Researcher: The target is a flavodoxin domain-containing protein from Weissella confusa.

Target sequence: MSAVIIYDTKYGHTATYANWIADELHISKYRLDEIGALDLSTYDTIIFGGPIFNGRIKIANLINSELANLNACEIIFFSVGLHPIDRDYFSSICTQNFDYPAQQRVHFYQLQGAVNPENLNGGIG

Starting nanobody, numbered sequentially: QVQLVESGGGLVQPGRSLRLSCAASGYTISRSAMAWYRQAPGKQRELVASIYGNGNTDYADSVKGRFTISRDNGKNTVYLQMNSLKPEDTAVYYCNVVYRDYWGQGTQVTVSS

Modelled complex:
């Protein structure tokens, strides 16, 4: 089964997870700004990753755009956060960023980042 | 195969209006983030207007109040209404699916007396 990772990253946390997943699954990964004309519909599964900043998920714009063109694909979204995982908070952010069709089809995951208690050398990144 | 076809450009006098169309095939744009760019001779391509899946829009400062981006989902088409045209609006206009390398050939807009 074919899969691909498309990710956006600001401080490297999302990229770290994207690299790890790509290595474990032996699949390609692309940054959001590298996808060009890549035909995503050829994959069985598309794994999108992106951070949350100020209540916004930048890569959600792409997911909302692509969904109508990916009817046969399984769609996964993950974010990496430094805050404790809070299901209500994450759900609220997803509702704000993803349109209704995406909310119904996408499998959403909040991943705990490199939460290293207070020794993350100046925080994110 | 994704195709974006821009149309509606032309030669007009300053102060006149044009409506550009971008018809998409092979790609459903109904909830897409779509953008118009323009490129004048010898200049870098610049973002003119964006429309997002939720209907929100954004504009370059140079066109605010004069240009309006819109979408017709039934026709799979994005529009740019350009009012009060100025000579500095002269450029080739391109539509684009945001974050994708899907571009048309562009449509020329020339504003000259």

Modeller: All structures, and all verdicts on whether binding rises, falls or holds, are computed rather than measured.

Researcher: What do T28D, N56D and Y99F do together? The binder's Thr28 touches target Ala68 and Asn69, its Tyr99 rests against target Leu32 and Leu62, and its Asn56 has no steady partner.

Modeller: Predicted binding is reduced, so the starting design stays. No reliable pose emerges, and the three swaps cannot be told apart.

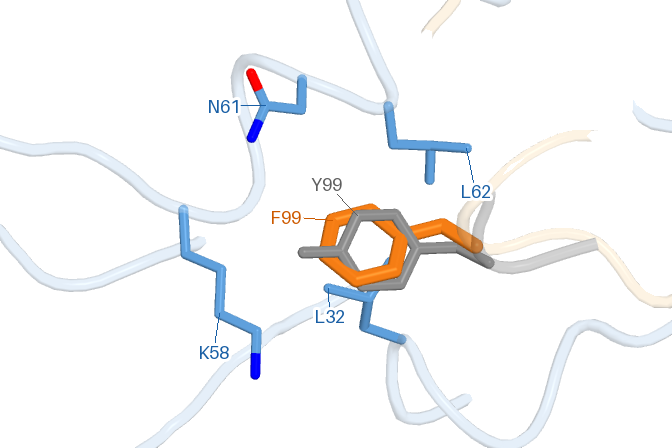
Y99F overlaid on the earlier pose near target Leu32 and Leu62, with the old side chain gray, the new one orange and target residues blue. These views use one predicted model apiece and draw its polar contacts as dashes; the description keeps to bonds found in a majority of the models.

Researcher: And T28V alone? In CDR1, Thr28 lies against target Ala68, with a backbone hydrogen bond to Asn69.

Modeller: This improves predicted binding and becomes the current lead. Valine keeps both contacts. It replaces a hydroxyl with a methyl, which probably suits the nonpolar alanine better.

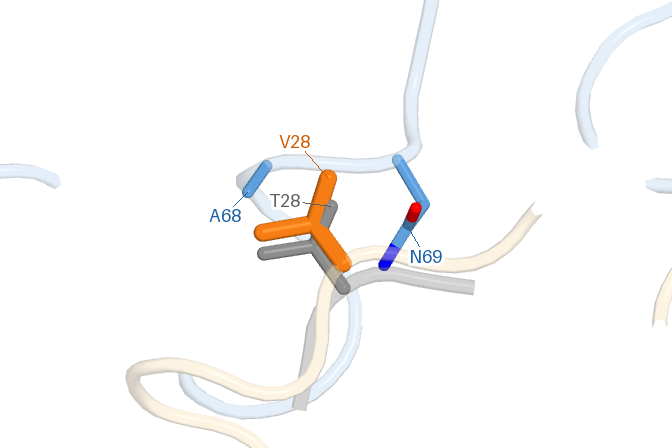
T28V beside target Ala68 and Asn69.

Researcher: How about Y27L with R100N? Tyr27 hydrogen-bonds to target Glu66 and leans on it and Asn69. Arg100, in CDR3, salt-bridges to that glutamate, touches target Ile35 and bonds to the Leu38 backbone.

Modeller: Predicted binding is greatly reduced, with no dependable pose. Leucine lacks the hydroxyl and asparagine the charge and reach, so losing both partners of Glu66 may be responsible.

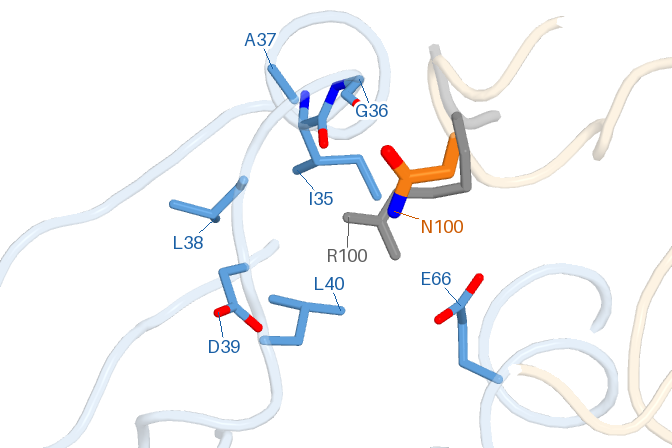
R100N overlaid on the earlier pose near target Ile35, Leu38 and Glu66.

Researcher: What about V28L and Y102F? Val28 touches target Ala68 and Asn69, while Tyr102 only grazes target Leu38.

Modeller: Predicted binding is improved, and both swaps carry forward. Phe102 settles against target Ala37, and Arg100 gains target Leu40. Leu28 keeps the backbone bond but leaves Ala68, and a few other contacts lapse. Better nonpolar packing around CDR3 may outweigh those losses, though neither swap is isolated.

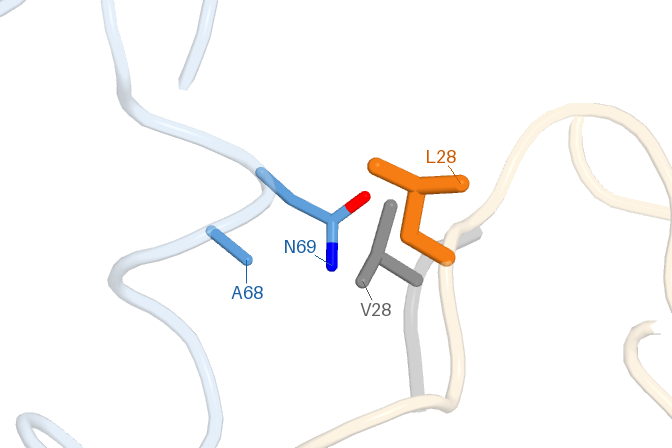
V28L beside target Ala68 and Asn69.

Researcher: Next come R31T, S32A and Y52D. Arg31 salt-bridges to target Asp99 and touches Pro101, Ser32 bonds to the target's Ser65 backbone, and Tyr52 has no consistent contact.

Modeller: Predicted binding is greatly improved, making this the current lead. Thr31 hydrogen-bonds to the backbone of target Ser65, Leu67 and Ala68, while Ala32 pairs backbone to backbone with Ser65. Leu28 regains Ala68, and the binder's Asn54 now bonds to target Asp99. Asp52 finds no steady partner. Smaller side chains probably let CDR1 sit closer to the helix.

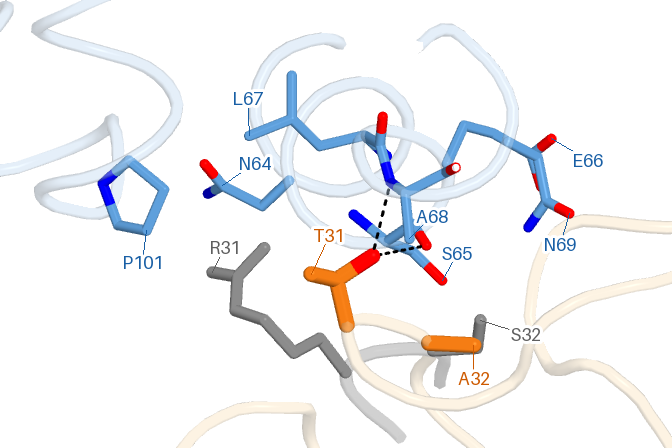
R31T and S32A near target Ser65, Leu67 and Ala68.

Researcher: Take Y27F with R100A. Both old residues engage target Glu66, and Arg100 also spans target Ile35 and Leu40 and bonds to the Gly36 and Leu38 backbone.

Modeller: The pair sharply reduces predicted binding and yields no convincing pose. Neither new side chain can hydrogen-bond to Glu66, and alanine is presumably too short to replace arginine's packing.

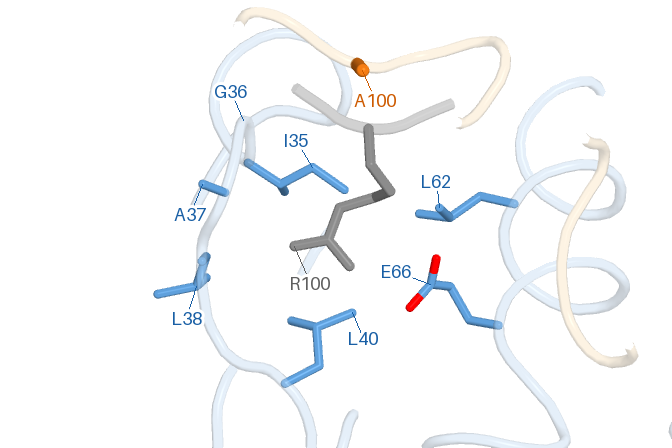
R100A overlaid on the earlier pose near target Ile35, Leu40 and Glu66.

Researcher: Suppose Y27F comes with V97I and F102L. Tyr27 bonds to target Glu66, Val97 just brushes it, and Phe102 rests on target Ala37.

Modeller: Predicted binding is reduced. Phe27 still packs but loses the hydrogen bond, and Ile97 remains marginal. Leu102 touches target Gly36 and Ala37, and the binder's N-terminus reaches Ala37 too. However, Leu28 loses target Ala68 and Thr31 loses Leu67, suggesting a looser CDR1.

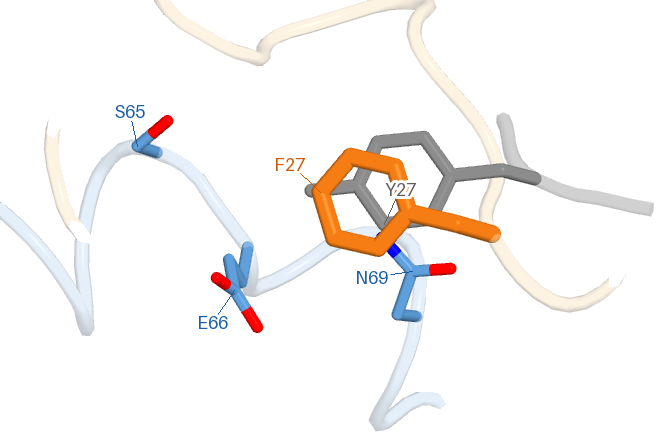
Y27F beside target Glu66 and Asn69.

Researcher: What happens with the reversions T31R and A32S? Thr31 and Ala32 both bond to the target's backbone around Ser65.

Modeller: Predicted binding is much reduced. Arg31 recovers its salt bridge to target Asp99, but threonine's backbone bonds and Asn54's bond disappear. Asp52 is still present, so the earlier gain appears to need one or both of the swaps at 31 and 32.

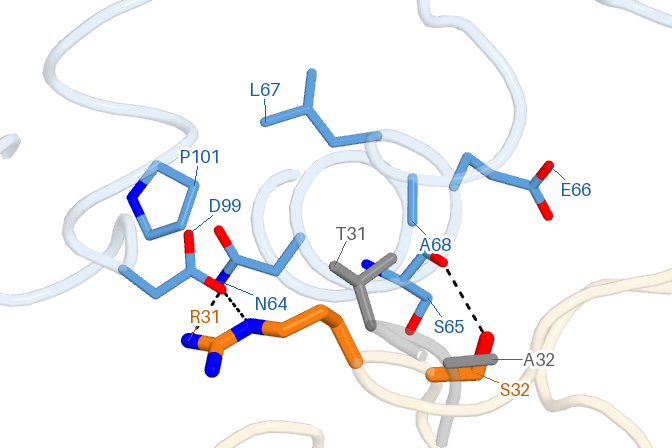
T31R and A32S near target Ser65, Ala68 and Asp99.

Researcher: And Y99E? In the current lead, Tyr99 lies against target Asn61, Leu62 and Ser65.

Modeller: That one swap greatly reduces predicted binding, leaving no trustworthy pose. It probably costs broad ring packing while putting a negative charge beside a leucine and near target Glu66.

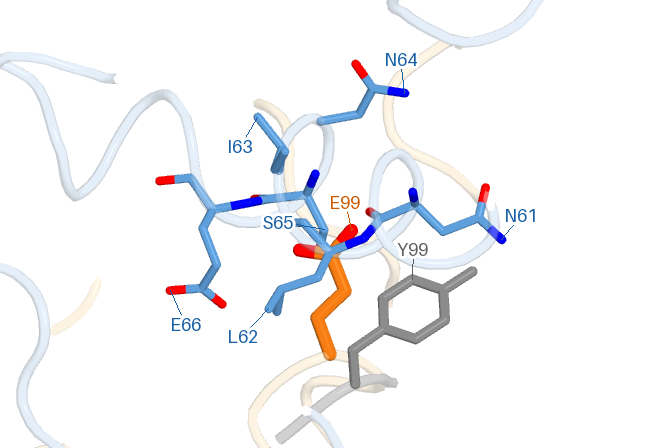
Y99E overlaid on the earlier pose near target Asn61, Leu62 and Ser65.

Researcher: How does T31D fare? Thr31 bonds to the backbone of target Ser65, Leu67 and Ala68.

Modeller: Predicted binding is strongly reduced. Asp31 merely skims the helix, and Leu28 and Ala32 lose contacts as well. Threonine's hydroxyl can donate a hydrogen bond to backbone carbonyls, whereas a carboxylate cannot and is likely repelled.

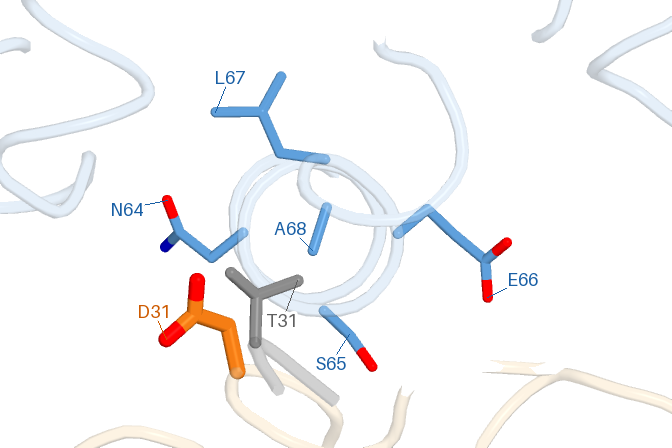
T31D near target Ser65, Leu67 and Ala68.

Researcher: Consider T31R and A32S with F102Y. Thr31 and Ala32 hold the target's helix backbone, and Phe102 touches target Ala37.

Modeller: The result is greatly reduced predicted binding. Arg31 returns to target Asp99, Ser32 hardly meets Ser65, and Tyr99 shifts toward target Leu32 and Lys58. Tyr102 still touches Ala37. The CDR1 pair suffices for a large loss, so this says little about position 102.

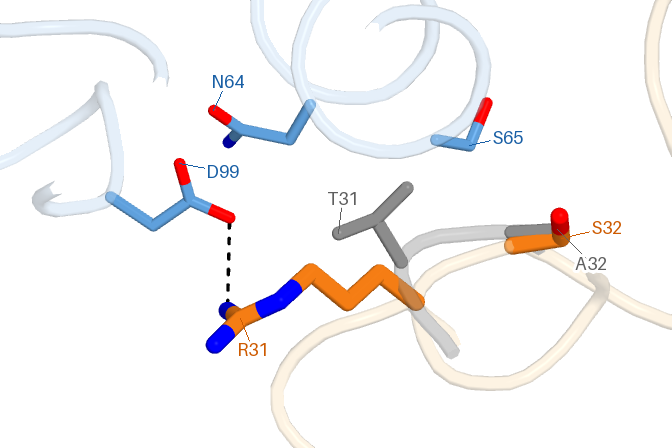
T31R and A32S near target Ser65 and Asp99, with the old binder overlaid on the new pose.

Researcher: What of S30F, A33G and F102Y? Ser30 grazes target Ala68, Ala33's backbone bonds to target Ser65, and Phe102 sits on target Ala37.

Modeller: Predicted binding is heavily reduced, and no pose is credible. A bulky ring might crowd the helix, and glycine might loosen the loop, but the cause is unresolved.

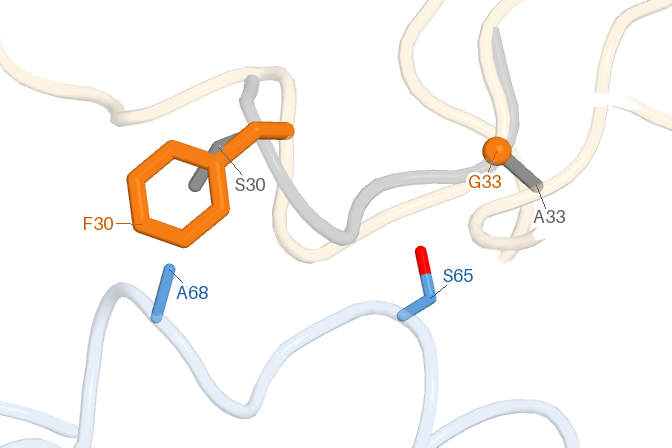
S30F and A33G overlaid on the earlier pose near target Ser65 and Ala68.

Researcher: What does Y27Q do? Tyr27 provides a hydrogen bond to target Glu66 and packing against Glu66 and Asn69.

Modeller: It greatly reduces predicted binding, and the pose becomes uncertain. Glutamine can donate hydrogen bonds, but apparently cannot replace the ring's reach and flat surface.

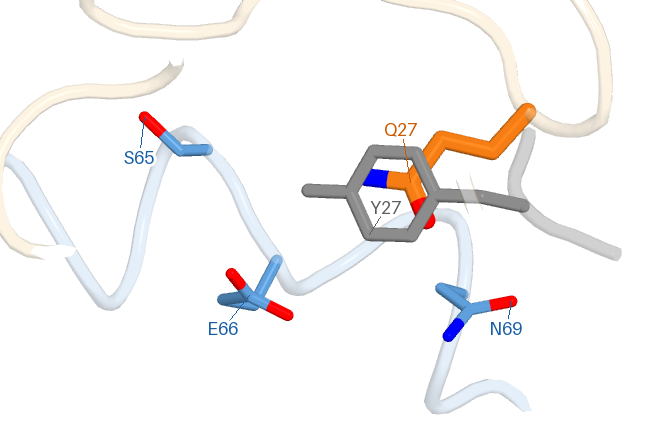
Y27Q near target Glu66 and Asn69.

Researcher: And L28F, N54Q and Y99H? Leu28 touches target Ala68, Asn54 in CDR2 bonds to target Asp99, and Tyr99 covers target Asn61, Leu62 and Ser65.

Modeller: Predicted binding is reduced by a wide margin, without a reliable pose. Each swap changes the size of a contacting side chain, so any of them could spoil the fit.

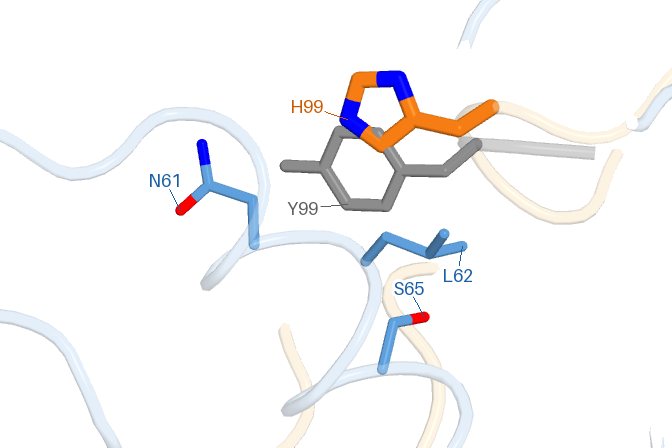
Y99H overlaid on the earlier pose near target Asn61, Leu62 and Ser65.

Researcher: How about T31H with F102M? Thr31 nestles against target Leu67 and Ala68, and Phe102 against target Ala37.

Modeller: This mutant's predicted binding is greatly reduced. Met102 keeps the Ala37 contact, but His31 only brushes the helix, and Leu28, Ala32 and Asn54 all lose contacts. Histidine's bulk is the likelier cause, though it is not isolated.

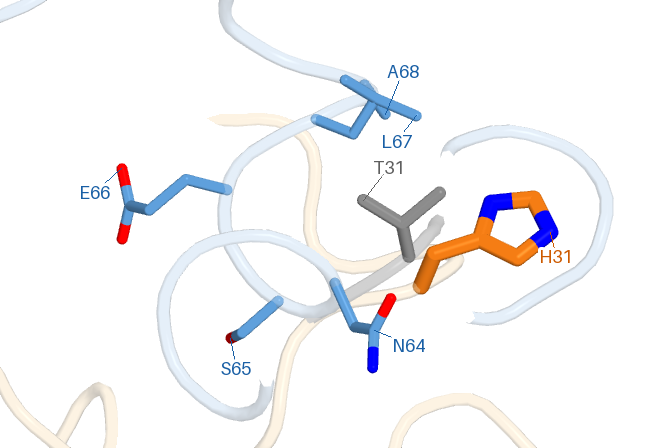
T31H near target Ser65, Leu67 and Ala68.

Researcher: What about Y27F by itself, removing just the hydroxyl that bonds to target Glu66?

Modeller: Predicted binding is sharply reduced. The ring still packs, yet Leu28 loses target Ala68 and Thr31 loses Leu67, so the hydroxyl seems to position the whole loop. The milder loss alongside V97I and F102L suggests that those swaps partly compensate.

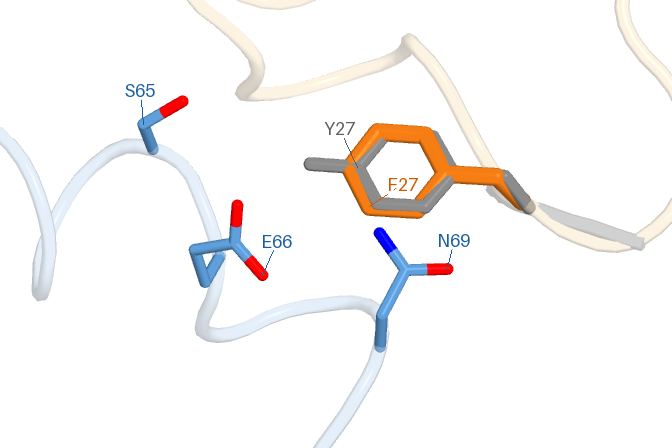
Y27F beside target Ser65, Glu66 and Asn69.

Researcher: And T31R, Y99H and R100N together? Thr31 bonds to the target's helix backbone, Tyr99 rests on target Leu62, and Arg100 pairs with target Glu66.

Modeller: They greatly reduce predicted binding, and no firm pose remains. Disturbing CDR1 and CDR3 together probably removes too much support, though their shares are unknown.

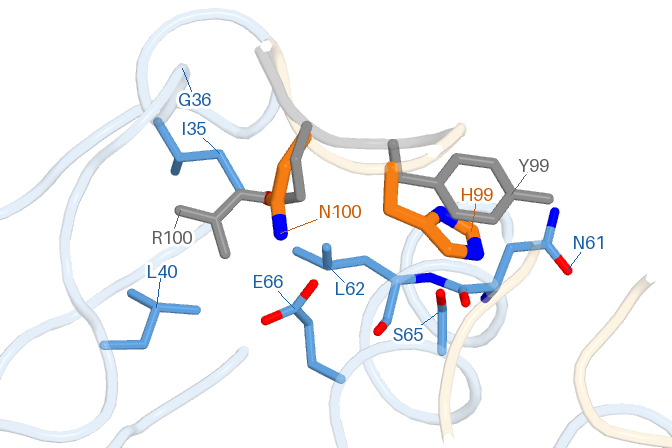
R100N and Y99H overlaid on the earlier pose near target Ile35, Leu62 and Glu66.

Researcher: Which design is best overall?

Modeller: The current lead, carrying T28L, R31T, S32A, Y52D and Y102F. Its predicted binding is greatly improved over the start, and its interface is modelled with confidence.

Final sequence: QVQLVESGGGLVQPGRSLRLSCAASGYLISTAAMAWYRQAPGKQRELVASIDGNGNTDYADSVKGRFTISRDNGKNTVYLQMNSLKPEDTAVYYCNVVYRDFWGQGTQVTVSS

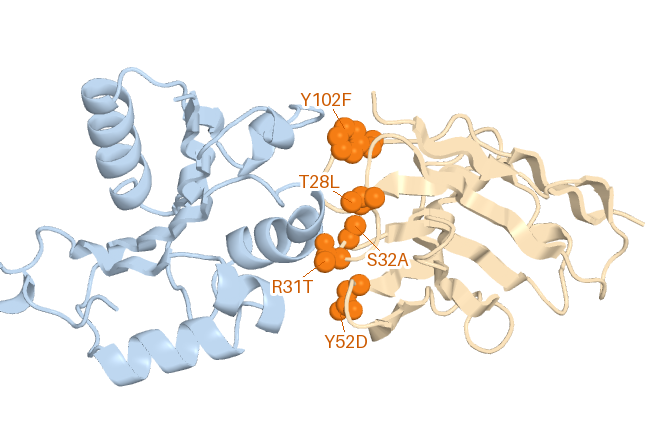
The final complex, with the target pale blue, the binder pale orange and side chains that differ from the start as orange spheres.

Researcher: What does this target want from a binder?

Modeller: The predictions favor a CDR1 fitted closely to the target's Ser65 to Asn69 stretch. That means tyrosine at binder position 27, offering both ring and hydroxyl to Glu66, an aliphatic residue at 28, and the small hydrogen-bond donor Thr31, followed by Ala32 and Ala33 bonding through their backbones. Asn54 adds a bond to target Asp99.

In CDR3, they favor Tyr99 against target Leu62, Asp101's backbone paired with target Gly36, and a nonpolar residue such as Phe102 on target Ala37. The long, positive Arg100 joins Glu66 to the neighbouring loop and looks important, although it is never swapped alone.

They argue against replacing Tyr27, putting acids at 31 or 99, and adding bulk at 31, even when that brings a salt bridge.